Student: The target is a HEPN domain-containing protein from Paenibacillus.

Target sequence: MSFKGDAVKSFLKRAKGKYSAAVYSFENEDYPAAVASLYYSAFQSVSALMIHRDVPENKHTQVRAWVGRELFKQGLISSDLAKMYNRLMDDRQDADYKPTVNITREVVESYFVPVKEFNSIILKMIQQEGLEDLDAFYIN

Starting minibinder: LVERLRDDDEAYDRLLRSPEFKAAFRSADPDALREIQRYTARFGRKEVVQILAESPEKRALLRRIIA

Computed backbone of the complex, before any changes:
């Protein structure tokens, strides 16, 4: 397998791993950690698609702009999923300043289904674009 | 172990410059050297080492060179 193929699969593996880490943090009532892990799950999923397409951008704000331009504006994700990505990025940034908890259980709960859907859409796109053996990376 | 390269920047740099690394990866994946250098600049050494350690083929190649 090419190094690019290895890199794509590595990021997909991490995206799935970060989702599981978010579940663990959520179950331990660490809501800032859970939301940060959910953000990284979505971010690494998008990064895998960008690597697959030879898109060189890798900074958080560049990836957010790419999601808006290349996924939302092209009709590949809903406006709700695009807004979810932007909110997750903001919430992850805010997690750096938490002496006080602003992130509730209900907020974190609201992210799990949309993040799973977001990652599934991206994974299907990578499969349709010819990378094989990706079934293990779907979030159950 | 290949995972040691994640925490040892000097060992990583020595590996990438070594003739053994260049020869092995040029033979197994002709574009790998250029891609590894590009991805190191893009994502950093820790990310690239993780990618290599997760690839069975490339992990095996590195294990032979490091040993």
């Amino acid at each position: 397998m090419s190094f690019k193929g290895d890199a794509v699969k590595s990021f997909l593996k991490r995206a799935k791993g970060k989702y599981s880490a978010a579940v663990y943090s959520f179950e331990n009532e660490d809501y800032p950690a859970a939301v940060a892990s959910l953000y990284y799950s979505a971010f690494q999923s998008v990064s895998a698609l960008m690597i697959h397409r030879d898109v060189p951008e890798n900074k958080h704000t560049q990836v957010r702009a790419w999601v808006g331009r290349e996924l939302f504006k092209q009709g590949l994700i809903s406006s709700d999923l695009a807004k979810m990505y932007n909110r997750l990025m903001d919430d992850r940034q805010d997690a750096d300043y938490k002496p006080t908890v602003n992130i509730t259980r209900e907020v974190v709960e609201s992210y799990f289904v949309p993040v799973k859907e977001f990652n599934s859409i991206i994974l299907k796109m990578i499969q349709q674009e010819g990378l094989e053996d990706l079934d293990a990376f779907y979030i159950n | 172990l290949v995972e040691r390269l994640r925490d040892d920047d000097e060992a990583y740099d020595r590996l990438l410059r070594s003739p053994e690394f260049k020869a092995a990866f040029r033979s197994a994946d002709p574009d790998a050297l250029r891609e590894i250098q590009r991805y190191t600049a893009r994502f950093g050494r820790k990310e690239v080492v993780q990618i290599l350690a997760e690839s069975p083929e490339k992990r095996a190649l590195l294990r032979r060179i490091i040993a």

All structures and outcomes here come from computation, not from experiment.

The binder's K58 hydrogen-bonds to the backbone of target M1, lies against F3 and forms a salt bridge with D6. In the model, does K58A tighten or loosen the complex?

Tutor: It loosens the modelled complex, and the mutant cannot be placed reliably. Alanine is probably too short to reach those partners, and has no charge to offer D6.

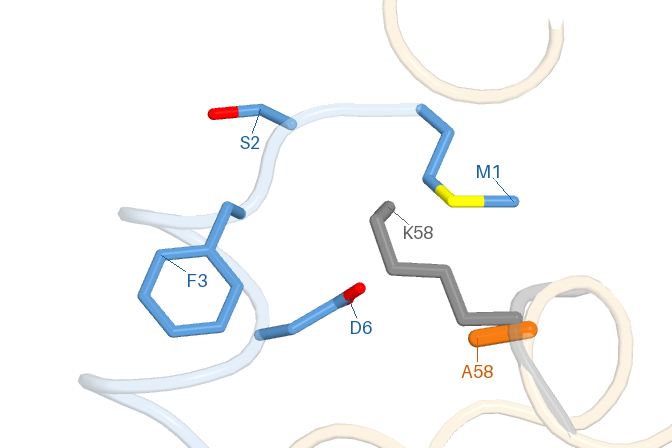
K58A near target M1, F3 and D6, with the old side chain gray, the new one orange and the target's residues blue. Here and below, any dashes link polar atoms that lie close in one sampled model; the text goes by what most predictions agree on, which may be fewer bonds.

Student: Binder Y39 rests against target F3, A7 and I51. Say whether Y39P raises predicted binding.

Tutor: It doesn't; it lowers it, leaving the binding mode uncertain. Proline removes the aromatic ring and may also distort helix 4.

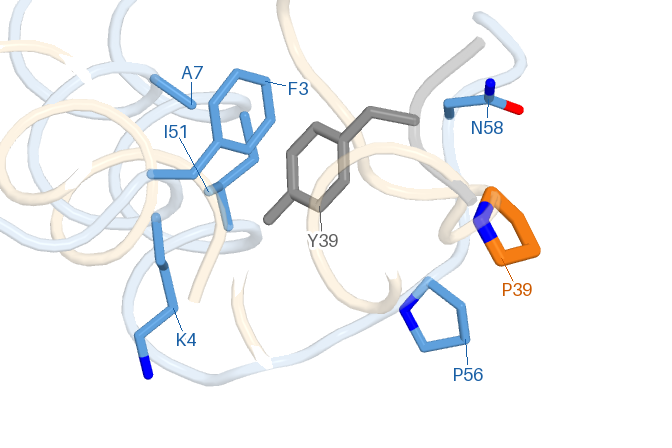
Y39P laid onto the earlier design's pose, near target F3, A7 and I51.

Student: Binder E54 hydrogen-bonds to target S10. How does E54R compare with the reference, our best design so far, in predicted affinity?

Tutor: It falls short, with no dependable placement. Arginine gives up a hydrogen-bond acceptor and brings positive charge near the target's K9 and K13, which could explain it.

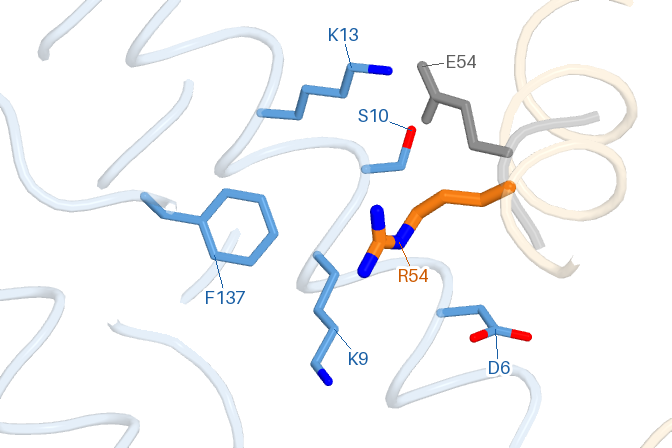
E54R beside target K9, S10 and K13.

Student: Binder I51 sits against target F3, D6, A7 and S10. In what direction, if any, would I51Y move predicted binding?

Tutor: Downward, and the model cannot settle on a complex. The site is presumably too snug for tyrosine.

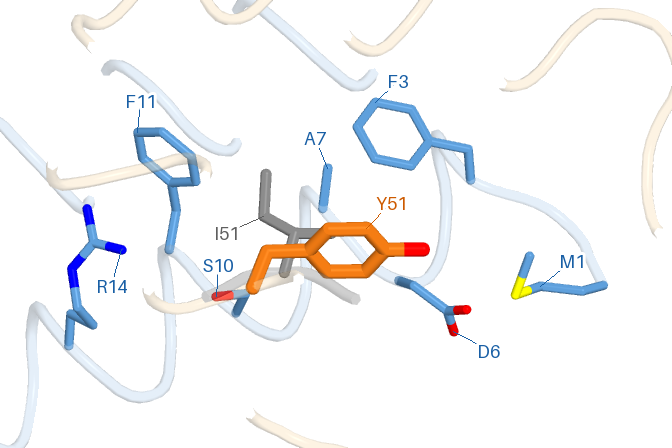
I51Y among target F3, D6, A7 and S10.

Student: Binder E47 forms a salt bridge with target R14, and L52 touches target F3. By your estimate, does E47Q+L52F strengthen, weaken or preserve binding?

Tutor: Weakens, by this estimate, and the geometry becomes unreliable. Glutamine removes a charge and phenylalanine might crowd F3, but their effects cannot be separated.

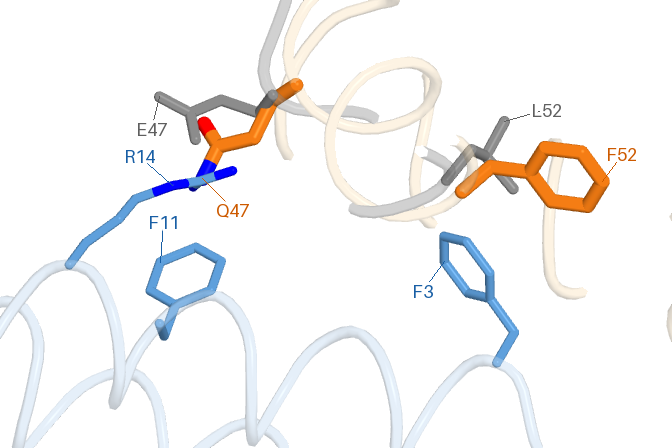
E47Q+L52F with target F3, F11 and R14.

Student: Binder V48 also touches target F3. Evaluate V48I: better binder, worse binder, or equivalent?

Tutor: Worse binder, as predicted, with no trustworthy arrangement of the chains. There may be little room here for even an extra methyl group.

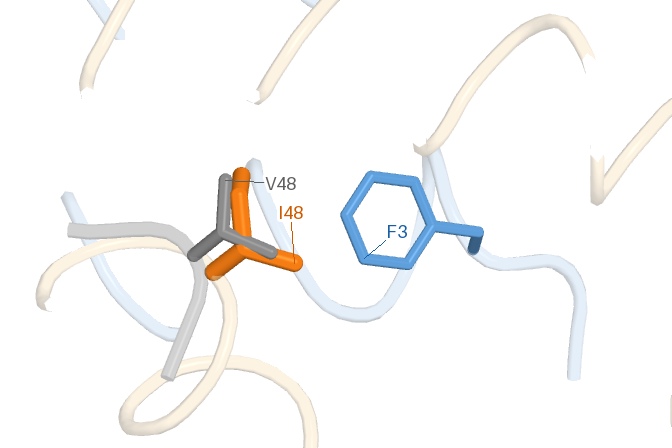
V48I next to target F3.

Student: Binder Q50 only grazes target S10 and R14. Does Q50L tighten or loosen the modelled complex?

Tutor: It loosens it, and the docking is again uncertain. Such faint contacts do not explain the loss.

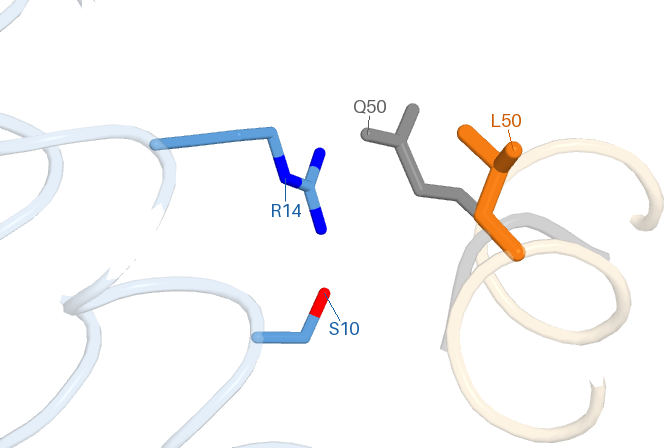
Q50L near target S10 and R14.

Student: Binder E35 leans on target F3. Binder R42 hydrogen-bonds to the backbones of target V55 and P56, lies against P56, and bonds to N58 through its own backbone. Say whether E35G+R42K raises predicted binding.

Tutor: It does, and this mutant becomes the reference. G35 hardly reaches F3, while K42 keeps the bonds to V55 and N58 and nestles against P56 and N58. Binder D31 takes over D29's hydrogen bond to the F3 backbone, and binder A32 meets F3. The interface may have settled into a better fit, but neither mutation can be credited alone.

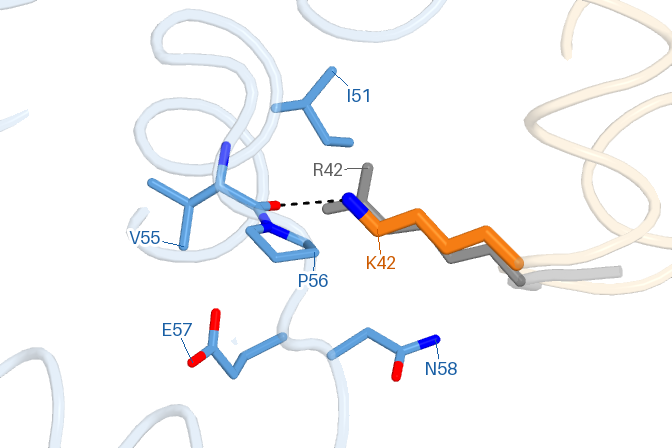
R42K beside target V55, P56 and N58.

Student: In this reference, binder E47 touches target F11 as well as pairing with R14. How does E47V compare in predicted affinity?

Tutor: It outperforms the reference by a wide margin and is carried forward. V47 keeps the F11 contact without the salt bridge. Elsewhere, binder I51 gains contact with target S10, and binder E54 pairs with target K13. A compact nonpolar group probably suits the F11 ring better than a polar one, which is costly to strip of water.

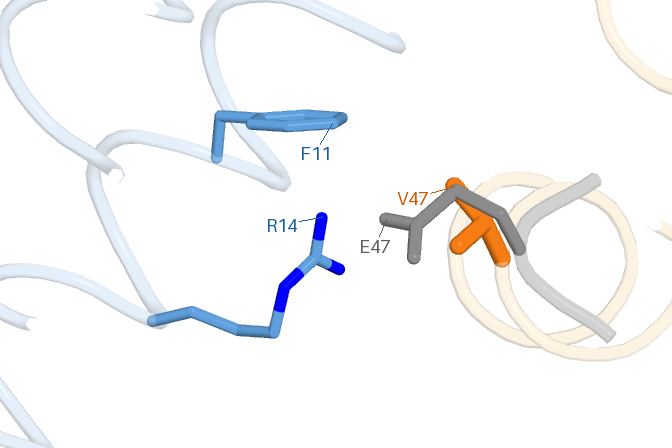
E47V with target F11 and R14.

Student: Binder Y39 now covers target F3 and A7. Which way, if any, would Y39S move predicted binding?

Tutor: Steeply downward, with no credible complex. Serine and proline both lose here, suggesting that the large ring is needed to fill this space.

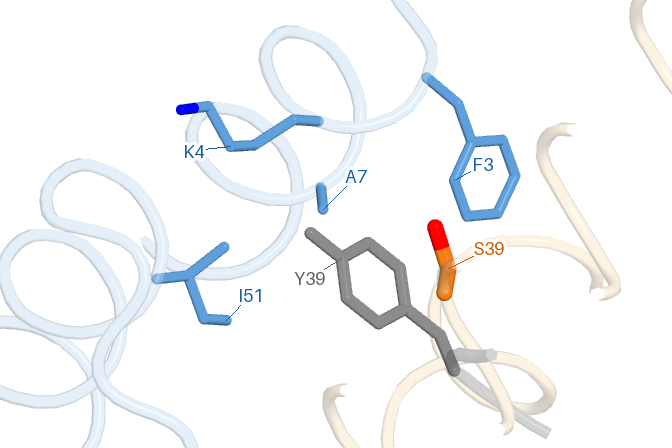
Y39S near target F3 and A7.

Student: Binder G35 makes only glancing contact with target F3. Do you estimate that G35L strengthens, weakens or preserves binding?

Tutor: Strengthens, by this estimate, so L35 is kept. It lies against target F3 and K4. The hydrogen bond to the F3 backbone returns from binder D31 to D29, and binder R38 meets target P56. The gain could come from added packing, or from leucine supporting a helix better than glycine does.

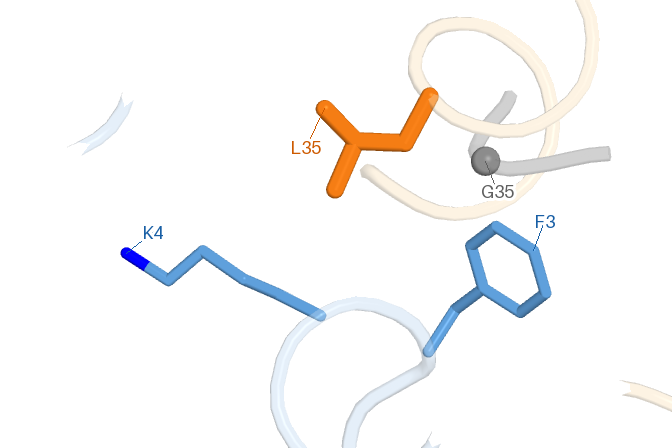
G35L beside target F3 and K4.

Student: Binder E54 now has both its hydrogen bond to target S10 and a salt bridge with K13. Evaluate E54W: better, worse, or equivalent?

Tutor: A much worse binder in the prediction. Tryptophan spreads over target D6, K9, S10 and F137, but loses both polar interactions. Taken with E54R, this suggests that a carboxylate suits the patch better than bulk does.

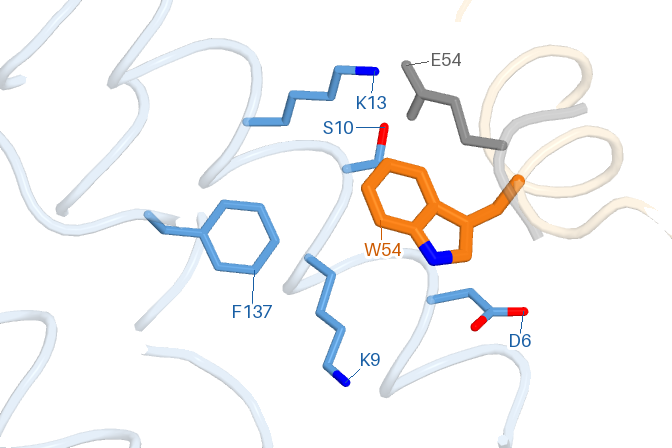
E54W among target D6, K9, S10, K13 and F137.

Student: Binder K58 still bonds to the backbone of target M1 and pairs with D6. Does K58W tighten or loosen the modelled complex?

Tutor: It tightens it, giving a new reference. W58 lies across target M1, F3 and D6 and hydrogen-bonds to D6, while binder A28 and E57 also come against M1. The indole seems to offer broad nonpolar cover together with a donor for D6, so a positive charge is not required.

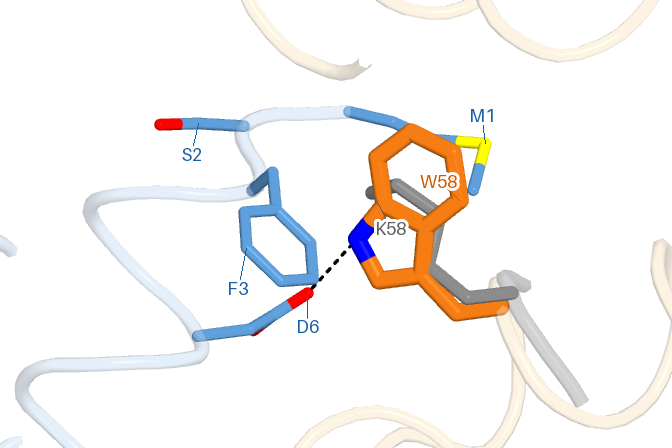
K58W with target M1, F3 and D6.

Student: Binder F43 contacts target F11, I51, P56, E57 and N58. Say whether F43M raises predicted binding.

Tutor: It doesn't; binding is about flat, and F43 stays. Methionine loses F11 but keeps the others, and its backbone bonds to N58. Binder Q50 and E54 also engage target R14. A flexible hydrophobic chain can apparently stand in for the ring.

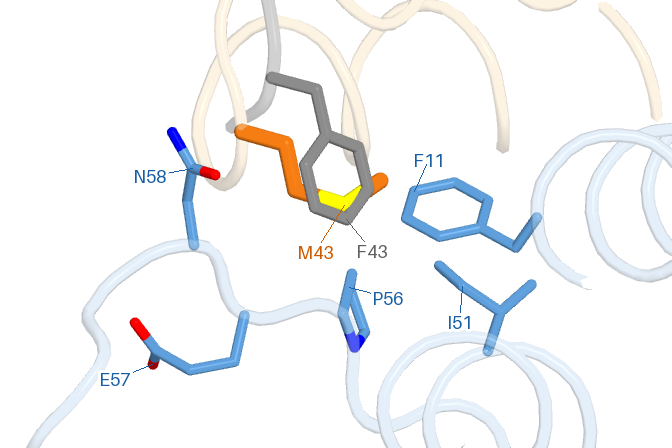
F43M near target F11, I51, P56, E57 and N58.

Student: Binder W58 covers target M1, F3 and D6, with a hydrogen bond to D6. How does W58L compare in predicted affinity?

Tutor: It falls far short of the reference. Leucine still touches M1 and F3 but loses D6, and binder A28 leaves M1. Like alanine, it cannot donate a side-chain hydrogen bond, so hydrophobicity alone seems insufficient.

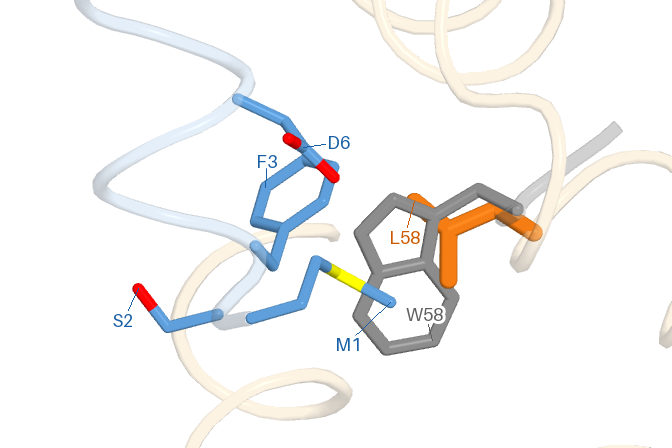
W58L beside target M1, F3 and D6.

Student: Binder D29 hydrogen-bonds to the backbone of target F3, and I36 rests on that residue. In what direction, if any, would D29K+I36D move predicted binding?

Tutor: Sharply downward, and no convincing placement emerges. Lysine cannot accept the backbone hydrogen bond, and aspartate puts charge against a nonpolar ring. Either or both could be responsible.

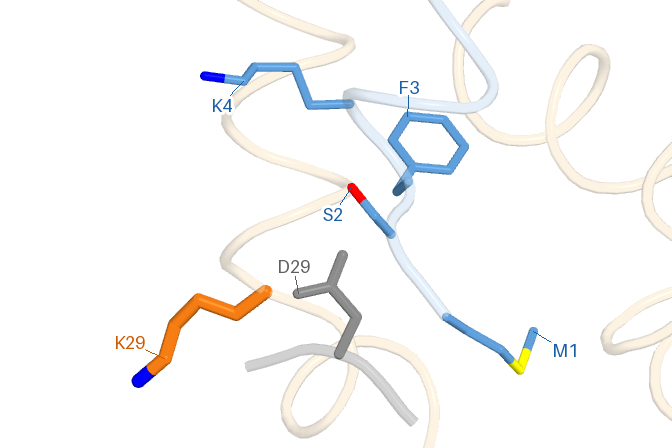
D29K laid onto the earlier design's pose, near target S2, F3 and K4.

Student: Binder R38 hydrogen-bonds to the backbone of target D54 and touches P56. By your estimate, does R38H strengthen, weaken or preserve binding?

Tutor: Preserves it, by this estimate, so the reference keeps R38. Histidine holds on to P56 and drops the hydrogen bond, which probably contributes little.

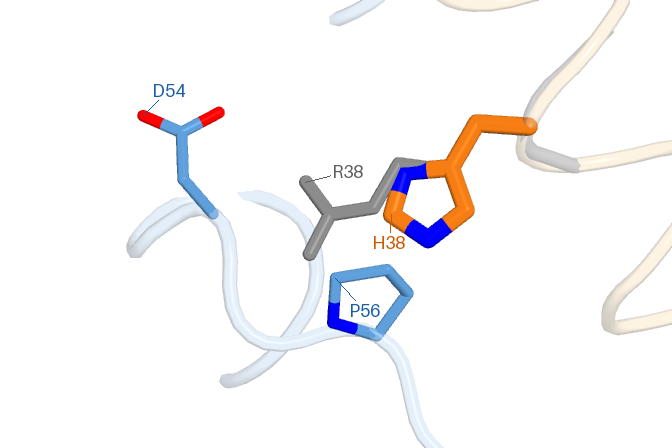
R38H with target D54 and P56.

Student: Binder K42 lies along target P56, E57 and N58, with a salt bridge to E57 and a bond from its backbone to N58. Binder W58 has its contacts with target M1, F3 and D6. Evaluate K42R+W58H: better, worse, or equivalent?

Tutor: A far worse binder, by prediction. R42 trades the salt bridge for hydrogen bonds to the backbones of V55, P56 and E57, and binder R38 loses its contacts. H58 still bonds to D6 but no longer covers M1 or F3. That lost cover is a plausible cause, though the two mutations cannot be disentangled.

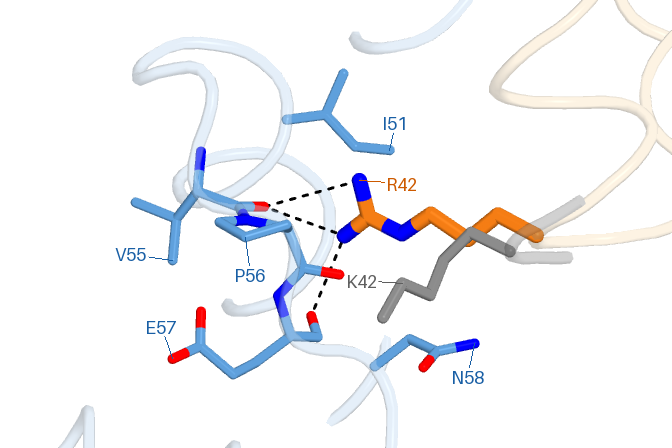
K42R near target V55, P56, E57 and N58.

Student: Binder L35 lies against target F3 and K4. Does L35A tighten or loosen the modelled complex?

Tutor: Neither; it is essentially unchanged, and L35 stays. Alanine scarcely reaches F3, so leucine's packing appears dispensable. Both residues favor helices, which hints that the earlier gain over glycine came from steadying helix 4.

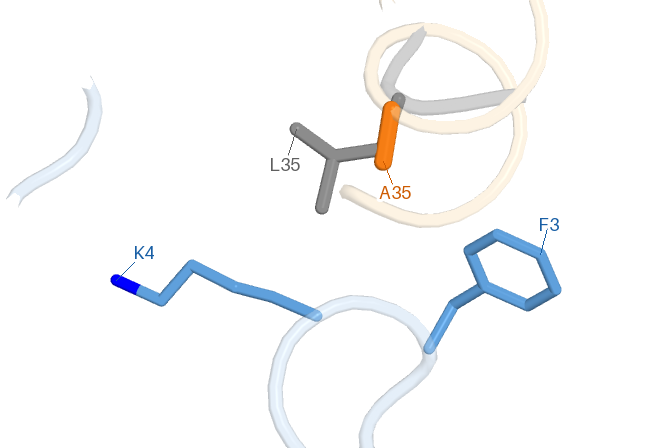
L35A beside target F3 and K4.

Student: Which design comes out best overall?

Tutor: The one carrying E35L+R42K+E47V+K58W relative to the start. It is predicted to bind far better, and its interface is modelled with confidence.

Final sequence: LVERLRDDDEAYDRLLRSPEFKAAFRSADPDALRLIQRYTAKFGRKVVVQILAESPEWRALLRRIIA

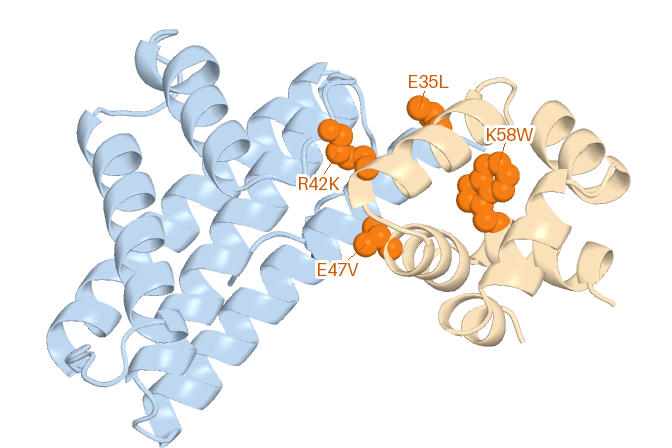
The whole final complex, with the target pale blue, the binder pale orange and the side chains that differ from the start as orange spheres.

Student: What does this target want from a binder?

Tutor: The predictions favor a close nonpolar fit around target F3 and A7, supplied by binder I36, Y39, I51 and L52, with D29 bonding to the F3 backbone. They favor a large ring at binder position 39 and, at 58, a tryptophan that both covers target M1 and F3 and donates a hydrogen bond to D6. Position 47 does best with a small hydrophobic side chain facing target F11, and 54 with a carboxylate near target S10 and K13.

Along the target's P56 to N58 loop, binder position 43 accepts phenylalanine or methionine, and 38 accepts arginine or histidine. Lysine is retained at 42, though its own contribution is never isolated. At 35, helix-forming leucine and alanine do about equally well.

The predictions argue against enlarging binder V48 or I51, shrinking Y39, putting leucine at 50, or placing arginine or tryptophan at 54. At 58, they disfavor alanine and leucine, which leave the target's D6 without a hydrogen-bond partner at that position.